# Side-chain swaps in a nanobody against PaaD

The nanobody covers a patch of strands and neighbouring loops on phenylacetic acid degradation protein PaaD, from Pseudomonadota. The patch mixes aliphatic, polar and charged side chains, and includes an arginine from a helix.

Target sequence: MLSGDKASAALGMELQNVGAGTATLSMLVRRDMVNGHNIAHGGMVFSLADTAFACACNSHNVVNVAQSCHINFTRPALLGDVLTAKAVEVTRGRRSGVYDVRVENQDGKLVALFRGQCANLNENIVET

Starting nanobody: QVQLVETGGGLVQAGGSLRLSCAASGRTDGIRVMAWFRQAPGTEREFVALIYRSGSAEYADSVKGRFVISRDNDKNMAYLQMNSLKSEDTAIYYCGAWAKVYDESTGRYLNYFYWGQGTQVTVSS

Structure prediction before any mutation:
């Protein structure tokens, strides 16, 4: 999943683990990700969580696409933080799945909670 | 595995200077970033400075212009030169490293963040 993803590579995301319905990724918060108060733009944290979600929902060797995502930011991500996003499957059916992602900093403090719903492309598109 | 050991902490008068050292050992060839964090009593640990293998550095606003981070890649050392110290700089200073290390259980290079044990810096008025 992460192989060939130019967006995740450009942000310096590193894969830690992929299992059945699970994925863990890490990312350093760089100067080019923060505002004038050294707080990472929410989109950077979202991109990390979304990438972990995508890896988890595609871990079953079927093509899935994101259908909806929601994120709550619980703590600012700051310049110099190393963020870890851990995605776990909540439920999976034939047509869709729901995944939770927890984003934590290097001290284990919660930075964001993310929930994504993905849709199985083959089960939701007629081939012909 | 990476081990980090800090030295150079101590008591110093306000306006003074102090130099911290961090020695990295173990699987050091995968260290991408070395960093300093600090924690004052009753606060969360906060970022101070980081330095890439290239020598490029970033600083927290509170220390910019007063602190200088450097590294010696051949000796696997990072240094924090702290100048114009203030009482609010009093804290335990921790060395950190973000390193890509071969993990035999997975057969992959994985990223880990390693902490030192910390060294106390006390700035008296």
């Amino acid at each position: 999943m992460l192989s060939g993803d130019k967006a995740s590579a450009a942000l310096g995301m590193e894969l830690q683990n992929v299992g059945a319905g699970t994925a863990t990724l890490s990312m350093l918060v760089r100067r080019d990700m923060v505002n004038g108060h050294n707080i990472a733009h929410g989109g950077m944290v979202f991109s990390l969580a979304d990438t972990a979600f995508a890896c988890a929902c595609n871990s079953h060797n079927v093509v899935n696409v994101a259908q909806s995502c929601h994120i709550n930011f619980t703590r600012p991500a700051l310049l110099g933080d190393v963020l870890t996003a851990k995605a776990v499957e909540v439920t999976r059916g034939r047509r869709s799945g729901v995944y939770d992602v927890r984003v934590e900093n290097q001290d284990g403090k919660l930075v964001a909670l993310f929930r994504g719903q993905c849709a199985n492309l083959n089960e939701n598109i007629v081939e012909t | 595995q990476v081990q980090l050991v800090e030295t150079g902490g101590g008591l110093v008068q306000a306006g003074g200077s102090l130099r911290l050292s961090c020695a990295a050992s173990g699987r050091t060839d995968g260290i991408r970033v070395m960093a300093w964090f600090r924690q004052a009593p009753g606060t969360e640990r906060e970022f101070v400075a980081l330095i890439y293998r290239s020598g490029s550095a970033e600083y927290a606003d509170s220390v910019k212009g007063r602190f200088v981070i450097s590294r010696d890649n051949d000796k696997n050392m990072a240094y924090l030169q702290m100048n114009s110290l203030k009482s609010e700089d009093t804290a335990i200073y921790y060395c950190g490293a973000w390193a890509k290390v071969y993990d035999e259980s997975t057969g992959r290079y994985l990223n880990y963040f390693y902490w030192g044990q910390g060294t106390q810096v006390t700035v008296s008025s």

All structures and binding outcomes here are computer predictions, not measurements. Residues are numbered sequentially along each chain, without an antibody scheme. Each mutant is built on and compared with the current lead, the best design so far.

## E58H+Y59R

In the binder's CDR2, Glu58 forms a salt bridge with target Arg31, and the Tyr59 backbone hydrogen-bonds to the same arginine. Predicted binding is diminished by E58H+Y59R. The mutant cannot be placed reliably on the target. Losing the charge pair may be responsible, though the swaps are not separated here.

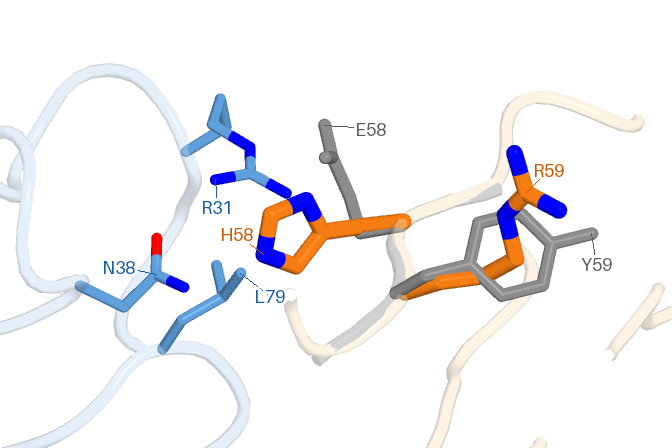
E58H+Y59R laid onto the earlier design's pose near target Arg31, Asn38 and Leu79, with old side chains gray, new ones orange and target residues blue. Throughout, dashed lines are the polar contacts of just the one model drawn; the text follows the consensus of the predictions, so the two can differ.

## R32K

Arg32 in the binder's CDR1 lies against target Glu14 in a salt bridge. When R32K is introduced, predicted binding improves greatly, and the mutant becomes the current lead. Lys32 keeps the positive charge but only grazes the glutamate, so the contacts do not explain the gain.

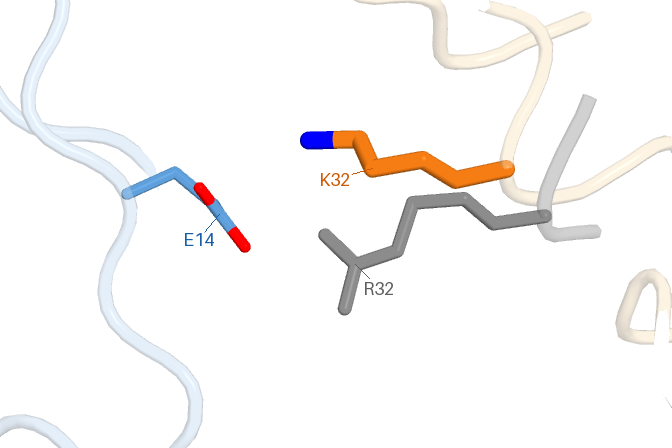
R32K beside target Glu14.

## Y52D+R108K

Binder Tyr52 rests on target Leu28, while Arg108 in CDR3 brushes target Asn17 and Val18. The modelled affinity conferred by Y52D+R108K exceeds that of the current lead, and both swaps are carried forward. Asp52 has no lasting contact, but Lys108 hydrogen-bonds to target Asn17, and binder Glu58 settles against target Leu79. These gains may outweigh the lost ring contact, though neither swap can be credited alone.

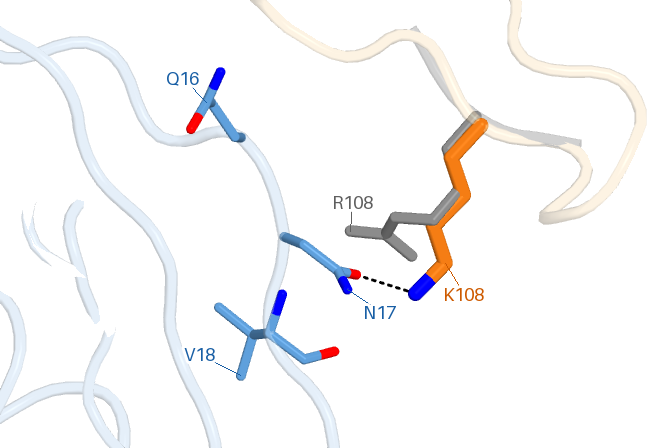
R108K with target Gln16, Asn17 and Val18.

## L110V+N111P

Binder Leu110 touches target Gln16. Its neighbour Asn111 contacts target Glu14 and Gln16, with backbone-mediated hydrogen bonds to Leu15 and Gln16. The L110V+N111P mutant is expected to bind on par with the current lead and is set aside. Val110 keeps its contact, and Pro111 lies along the same target strand without those hydrogen bonds. Binder Lys108 loses its bond too, but new salt bridges from binder Lys32 and Lys100 to target Glu14 may compensate.

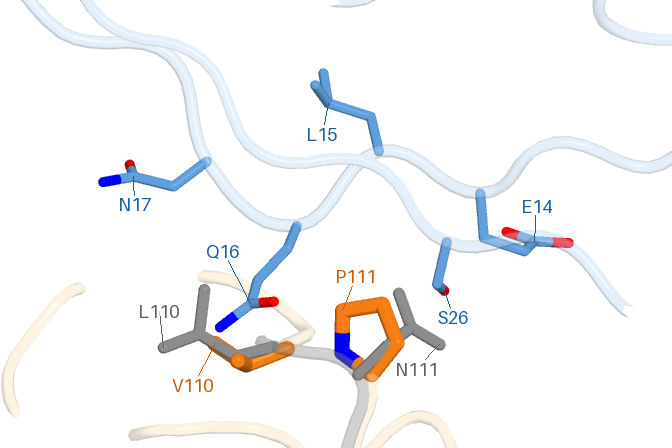
L110V+N111P with target Glu14, Leu15, Gln16, Asn17 and Ser26.

## F113Y

Phe113 in CDR3 sits against target Val82 and Gln106. Computed binding is enhanced by F113Y, which joins the current lead. Tyr113 has the same partners. Its hydroxyl may suit this partly polar site, but no new hydrogen bond appears to confirm that.

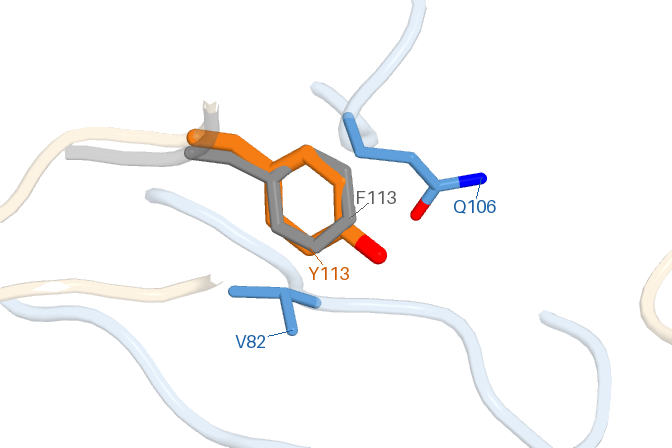
F113Y with target Val82 and Gln106.

## D29S+T106S

Neither Asp29 in CDR1 nor Thr106 in CDR3 has a stable contact with the target. With D29S+T106S introduced, predicted binding holds steady, and the lead is unchanged. Neither serine engages the target, which probably explains the indifference.

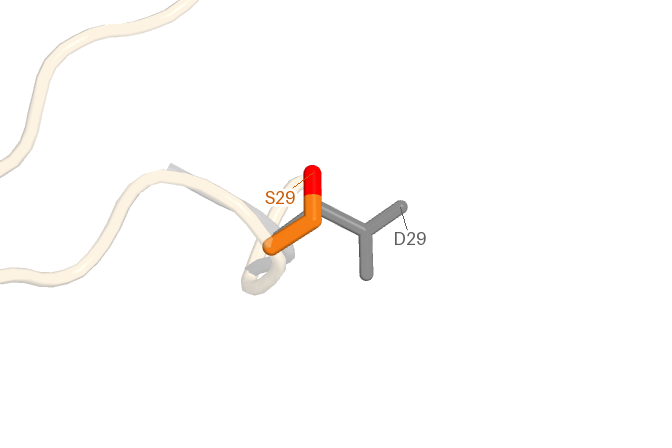
D29S, with no target residue close enough to draw.

## V33G

Val33 in CDR1 only skims target Leu28. The predicted affinity of V33G trails that of the current lead. Gly33 makes no lasting contact, and binder Trp98 loses its hold on target Glu14 and Ser26, although binder Lys32 and Asn111 gain polar contacts with those residues. The valine may help position the tryptophan.

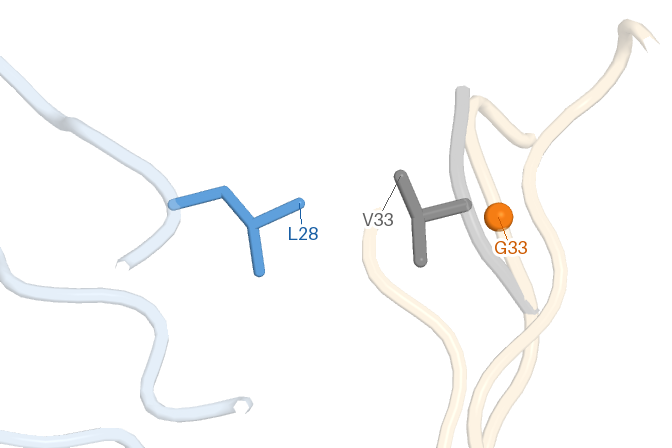
V33G near target Leu28.

## Y112P

Tyr112 in CDR3 has no consistent partner on the target. The Y112P mutant is expected to bind about as well as the current lead and is not kept. Pro112 finds no partner either, and the loop apparently tolerates its stiffer backbone.

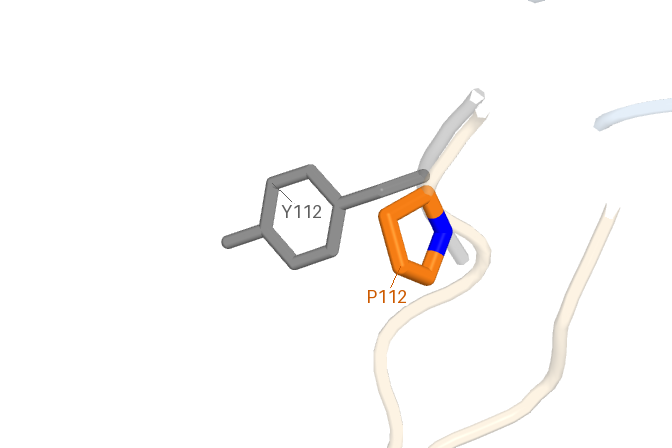
Y112P, with no target residue within drawing range.

## Y59D+Y113N

Binder Tyr59 bonds through its backbone to target Arg31, and binder Tyr113 leans on target Val82 and Gln106. Predicted binding is sharply diminished by Y59D+Y113N. No dependable bound arrangement emerges. Removing the ring at 113 is a plausible cause, but Asp59 may contribute.

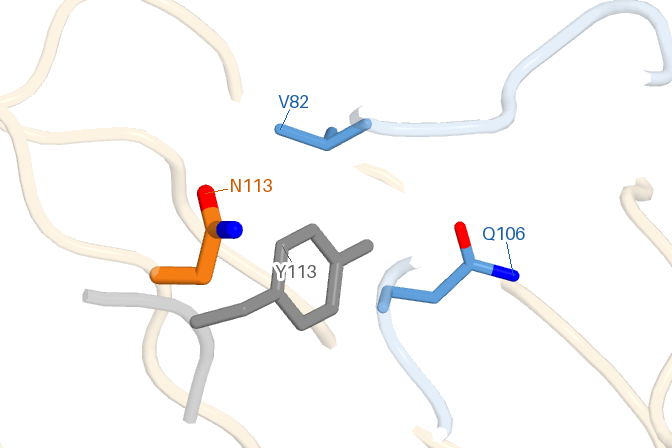
Y113N with target Val82 and Gln106.

## L110E+Y113K

Binder Leu110 meets target Gln16, while binder Tyr113 covers target Val82 and Gln106. When L110E+Y113K enters the current lead, modelled binding declines steeply. The complex is too uncertain for contacts to be read. Both swaps put charges where neutral side chains were packed, and partly burying either could be costly.

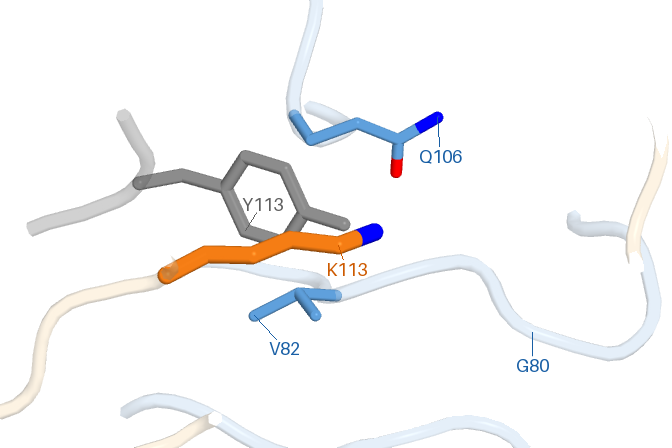
Y113K with target Gly80, Val82 and Gln106.

## K100L+N111D

In the current lead, Lys100 has no persistent target contact, and Asn111 makes a backbone hydrogen bond to target Gln16. The computed affinity of K100L+N111D falls far below the lead's. Asp111 keeps that bond but sits near target Glu14, Leu100 stays unengaged, and binder Trp98 loses a hydrogen bond to target Ser26. Repulsion between the acids, perhaps worsened by removing the lysine's positive charge, is the likely reason.

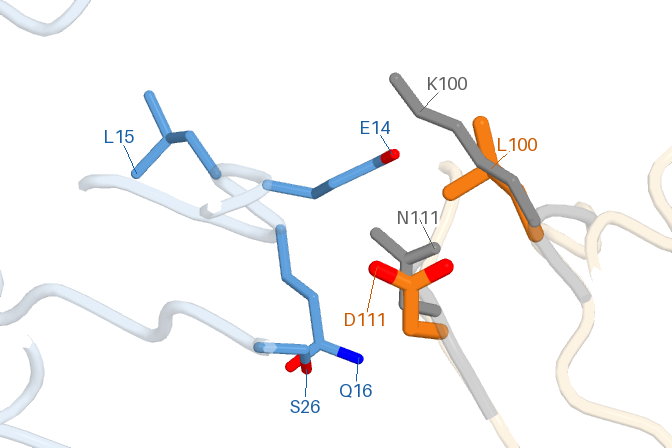
K100L+N111D with target Glu14, Leu15, Gln16 and Ser26.

## L110I

Binder Leu110 lies against target Gln16. The L110I mutant is predicted to match the current lead, which stays. Ile110, similar in size and character, makes the same contact. The hydrogen bond from binder Trp98 to target Ser26 disappears, apparently at little cost.

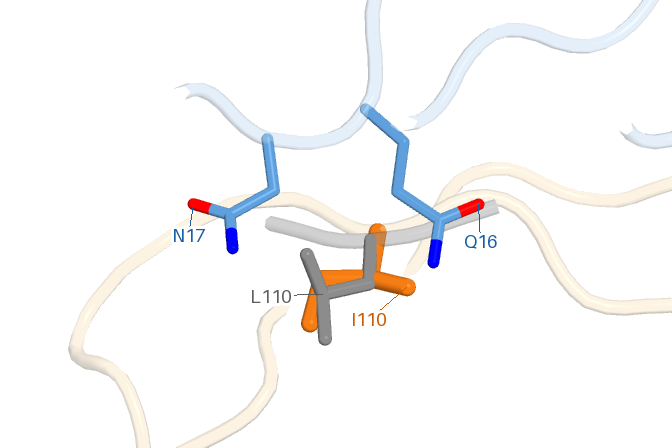
L110I with target Gln16 and Asn17.

## Y113Q

The ring of binder Tyr113 rests on target Val82 and Gln106. Modelled binding is greatly diminished by Y113Q. The nanobody no longer has a well-defined position on the target, suggesting that a flexible amide cannot replace the broad aromatic face.

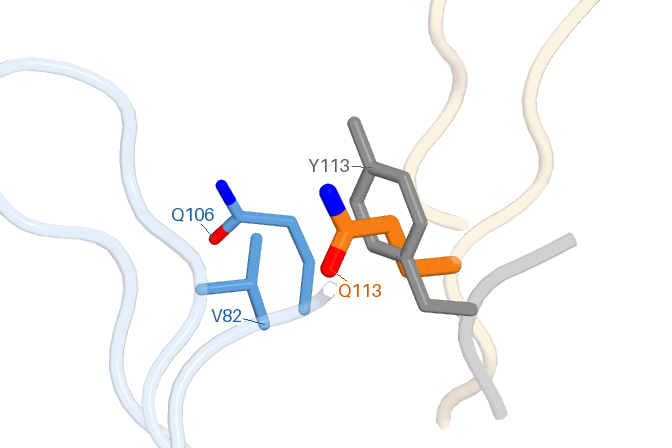
Y113Q with target Val82 and Gln106.

## Y109L

Tyr109 in CDR3 makes only glancing contact with target Gln16. When Y109L is introduced, computed binding holds steady, and the swap is not adopted. Leu109 is equally peripheral, so the ring seems dispensable. Binder Trp98 again loses its hydrogen bond to target Ser26.

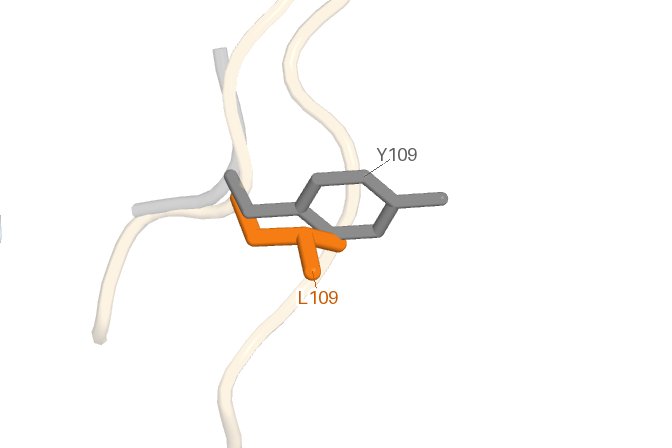
Y109L, with no target residue near enough to show.

## Y59K

Binder Tyr59 reaches target Arg31 through a backbone hydrogen bond. The predicted affinity of Y59K roughly equals that of the current lead, which is retained. Lys59 preserves the bond, while the one between binder Trp98 and target Ser26 lapses. A backbone contact probably leaves some freedom in the side chain.

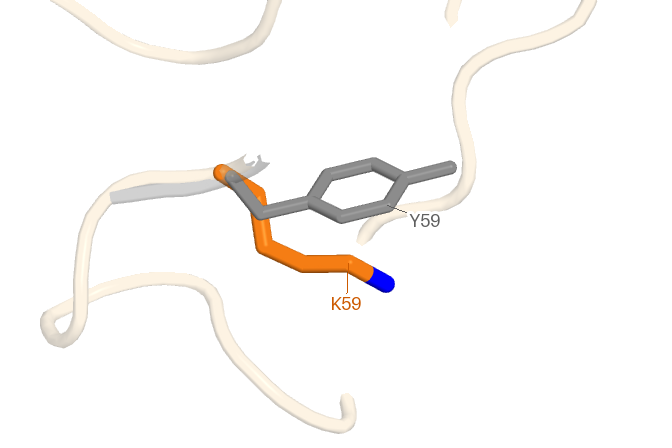
Y59K, shown without target residues.

## N111Y

Binder Asn111 has a backbone hydrogen bond to target Gln16. Predicted binding is essentially unaffected by N111Y, so the lead stands. Tyr111 keeps the bond and presses on target Glu14 and Gln16, while binder Lys32 trades its packing against that glutamate for a salt bridge. The changes seem to balance out.

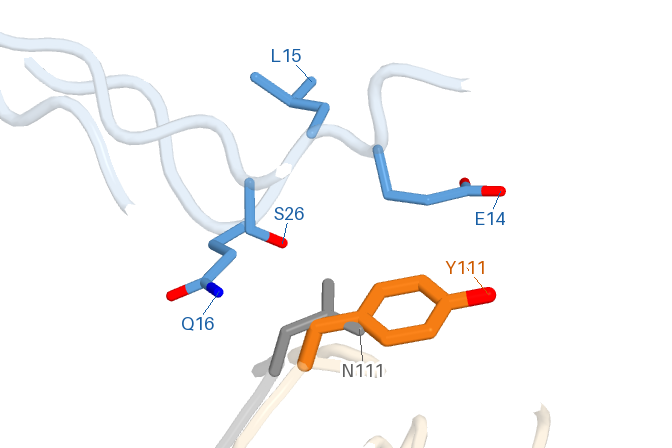
N111Y with target Glu14, Leu15, Gln16 and Ser26.

## Y113L

Binder Tyr113 spans target Val82 and Gln106. When Y113L is introduced, predicted binding drops sharply. No reliable complex is obtained. Leucine is hydrophobic but branched and smaller, so the site appears to need the ring's flat shape or reach.

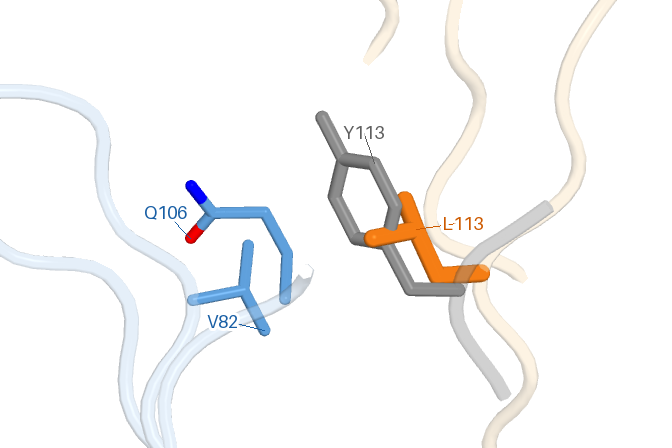
Y113L with target Val82 and Gln106.

## N111Q

This swap lengthens binder Asn111, whose backbone bonds to target Gln16. The N111Q mutant is expected to bind on par with the current lead and is not carried forward. Gln111 touches target Glu14 instead, binder Lys32 loses its contact there, and binder Trp98 loses its hydrogen bond to target Ser26. The contacts do not explain why these losses cost so little.

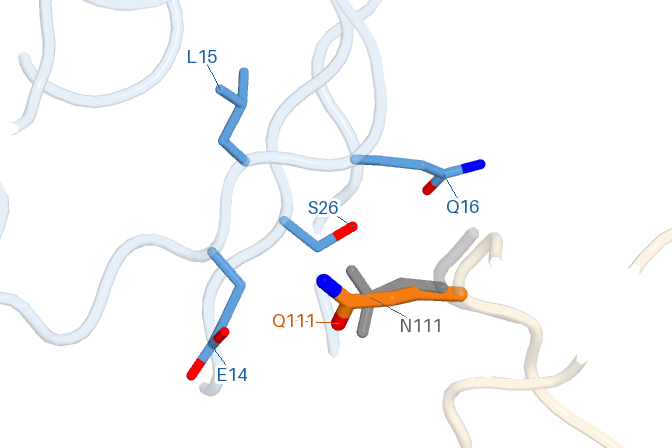
N111Q with target Glu14, Leu15, Gln16 and Ser26.

## R32K+Y52D+R108K+F113Y

The best design overall carries these four swaps. Its interface is modelled with confidence, and it is predicted to bind far better than the starting nanobody.

Final sequence: QVQLVETGGGLVQAGGSLRLSCAASGRTDGIKVMAWFRQAPGTEREFVALIDRSGSAEYADSVKGRFVISRDNDKNMAYLQMNSLKSEDTAIYYCGAWAKVYDESTGKYLNYYYWGQGTQVTVSS

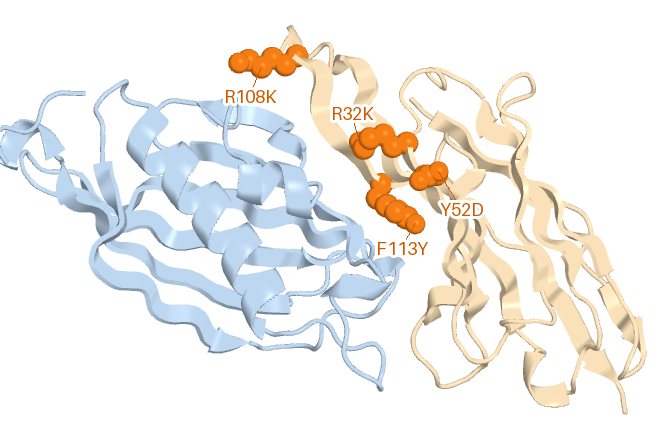
The final complex, with the target pale blue, the binder pale orange and the side chains changed by R32K+Y52D+R108K+F113Y as orange spheres.

## What PaaD wants from a binder

The predictions favor aromatic side chains on the strands and adjacent loops. Binder Trp98 covers target Glu14, Ser26, Met27, Leu28 and Val82. Framework Phe37 and Trp115 meet target Gln106, and framework Phe47 meets target Leu79 and Gly80. None of these binder residues is varied, so the clearest evidence comes from position 113, where tyrosine beats phenylalanine and both leucine and glutamine fare far worse.

Salt bridges surround this core, joining binder Glu58 and Asp61 to target Arg31, binder Glu44 to target Arg75, and binder Arg45 to target Asp107. Elsewhere on the binder, the predictions favor lysine over arginine at 32, valine over glycine at 33, and Asp52 together with Lys108. Aliphatic residues are tolerated at 110, as are varied neutral ones at 111.

The changes to avoid are loss of the ring at 113 and glycine at 33. Paired swaps also argue, less firmly, against removing binder Glu58 or making CDR3 more negative near target Glu14.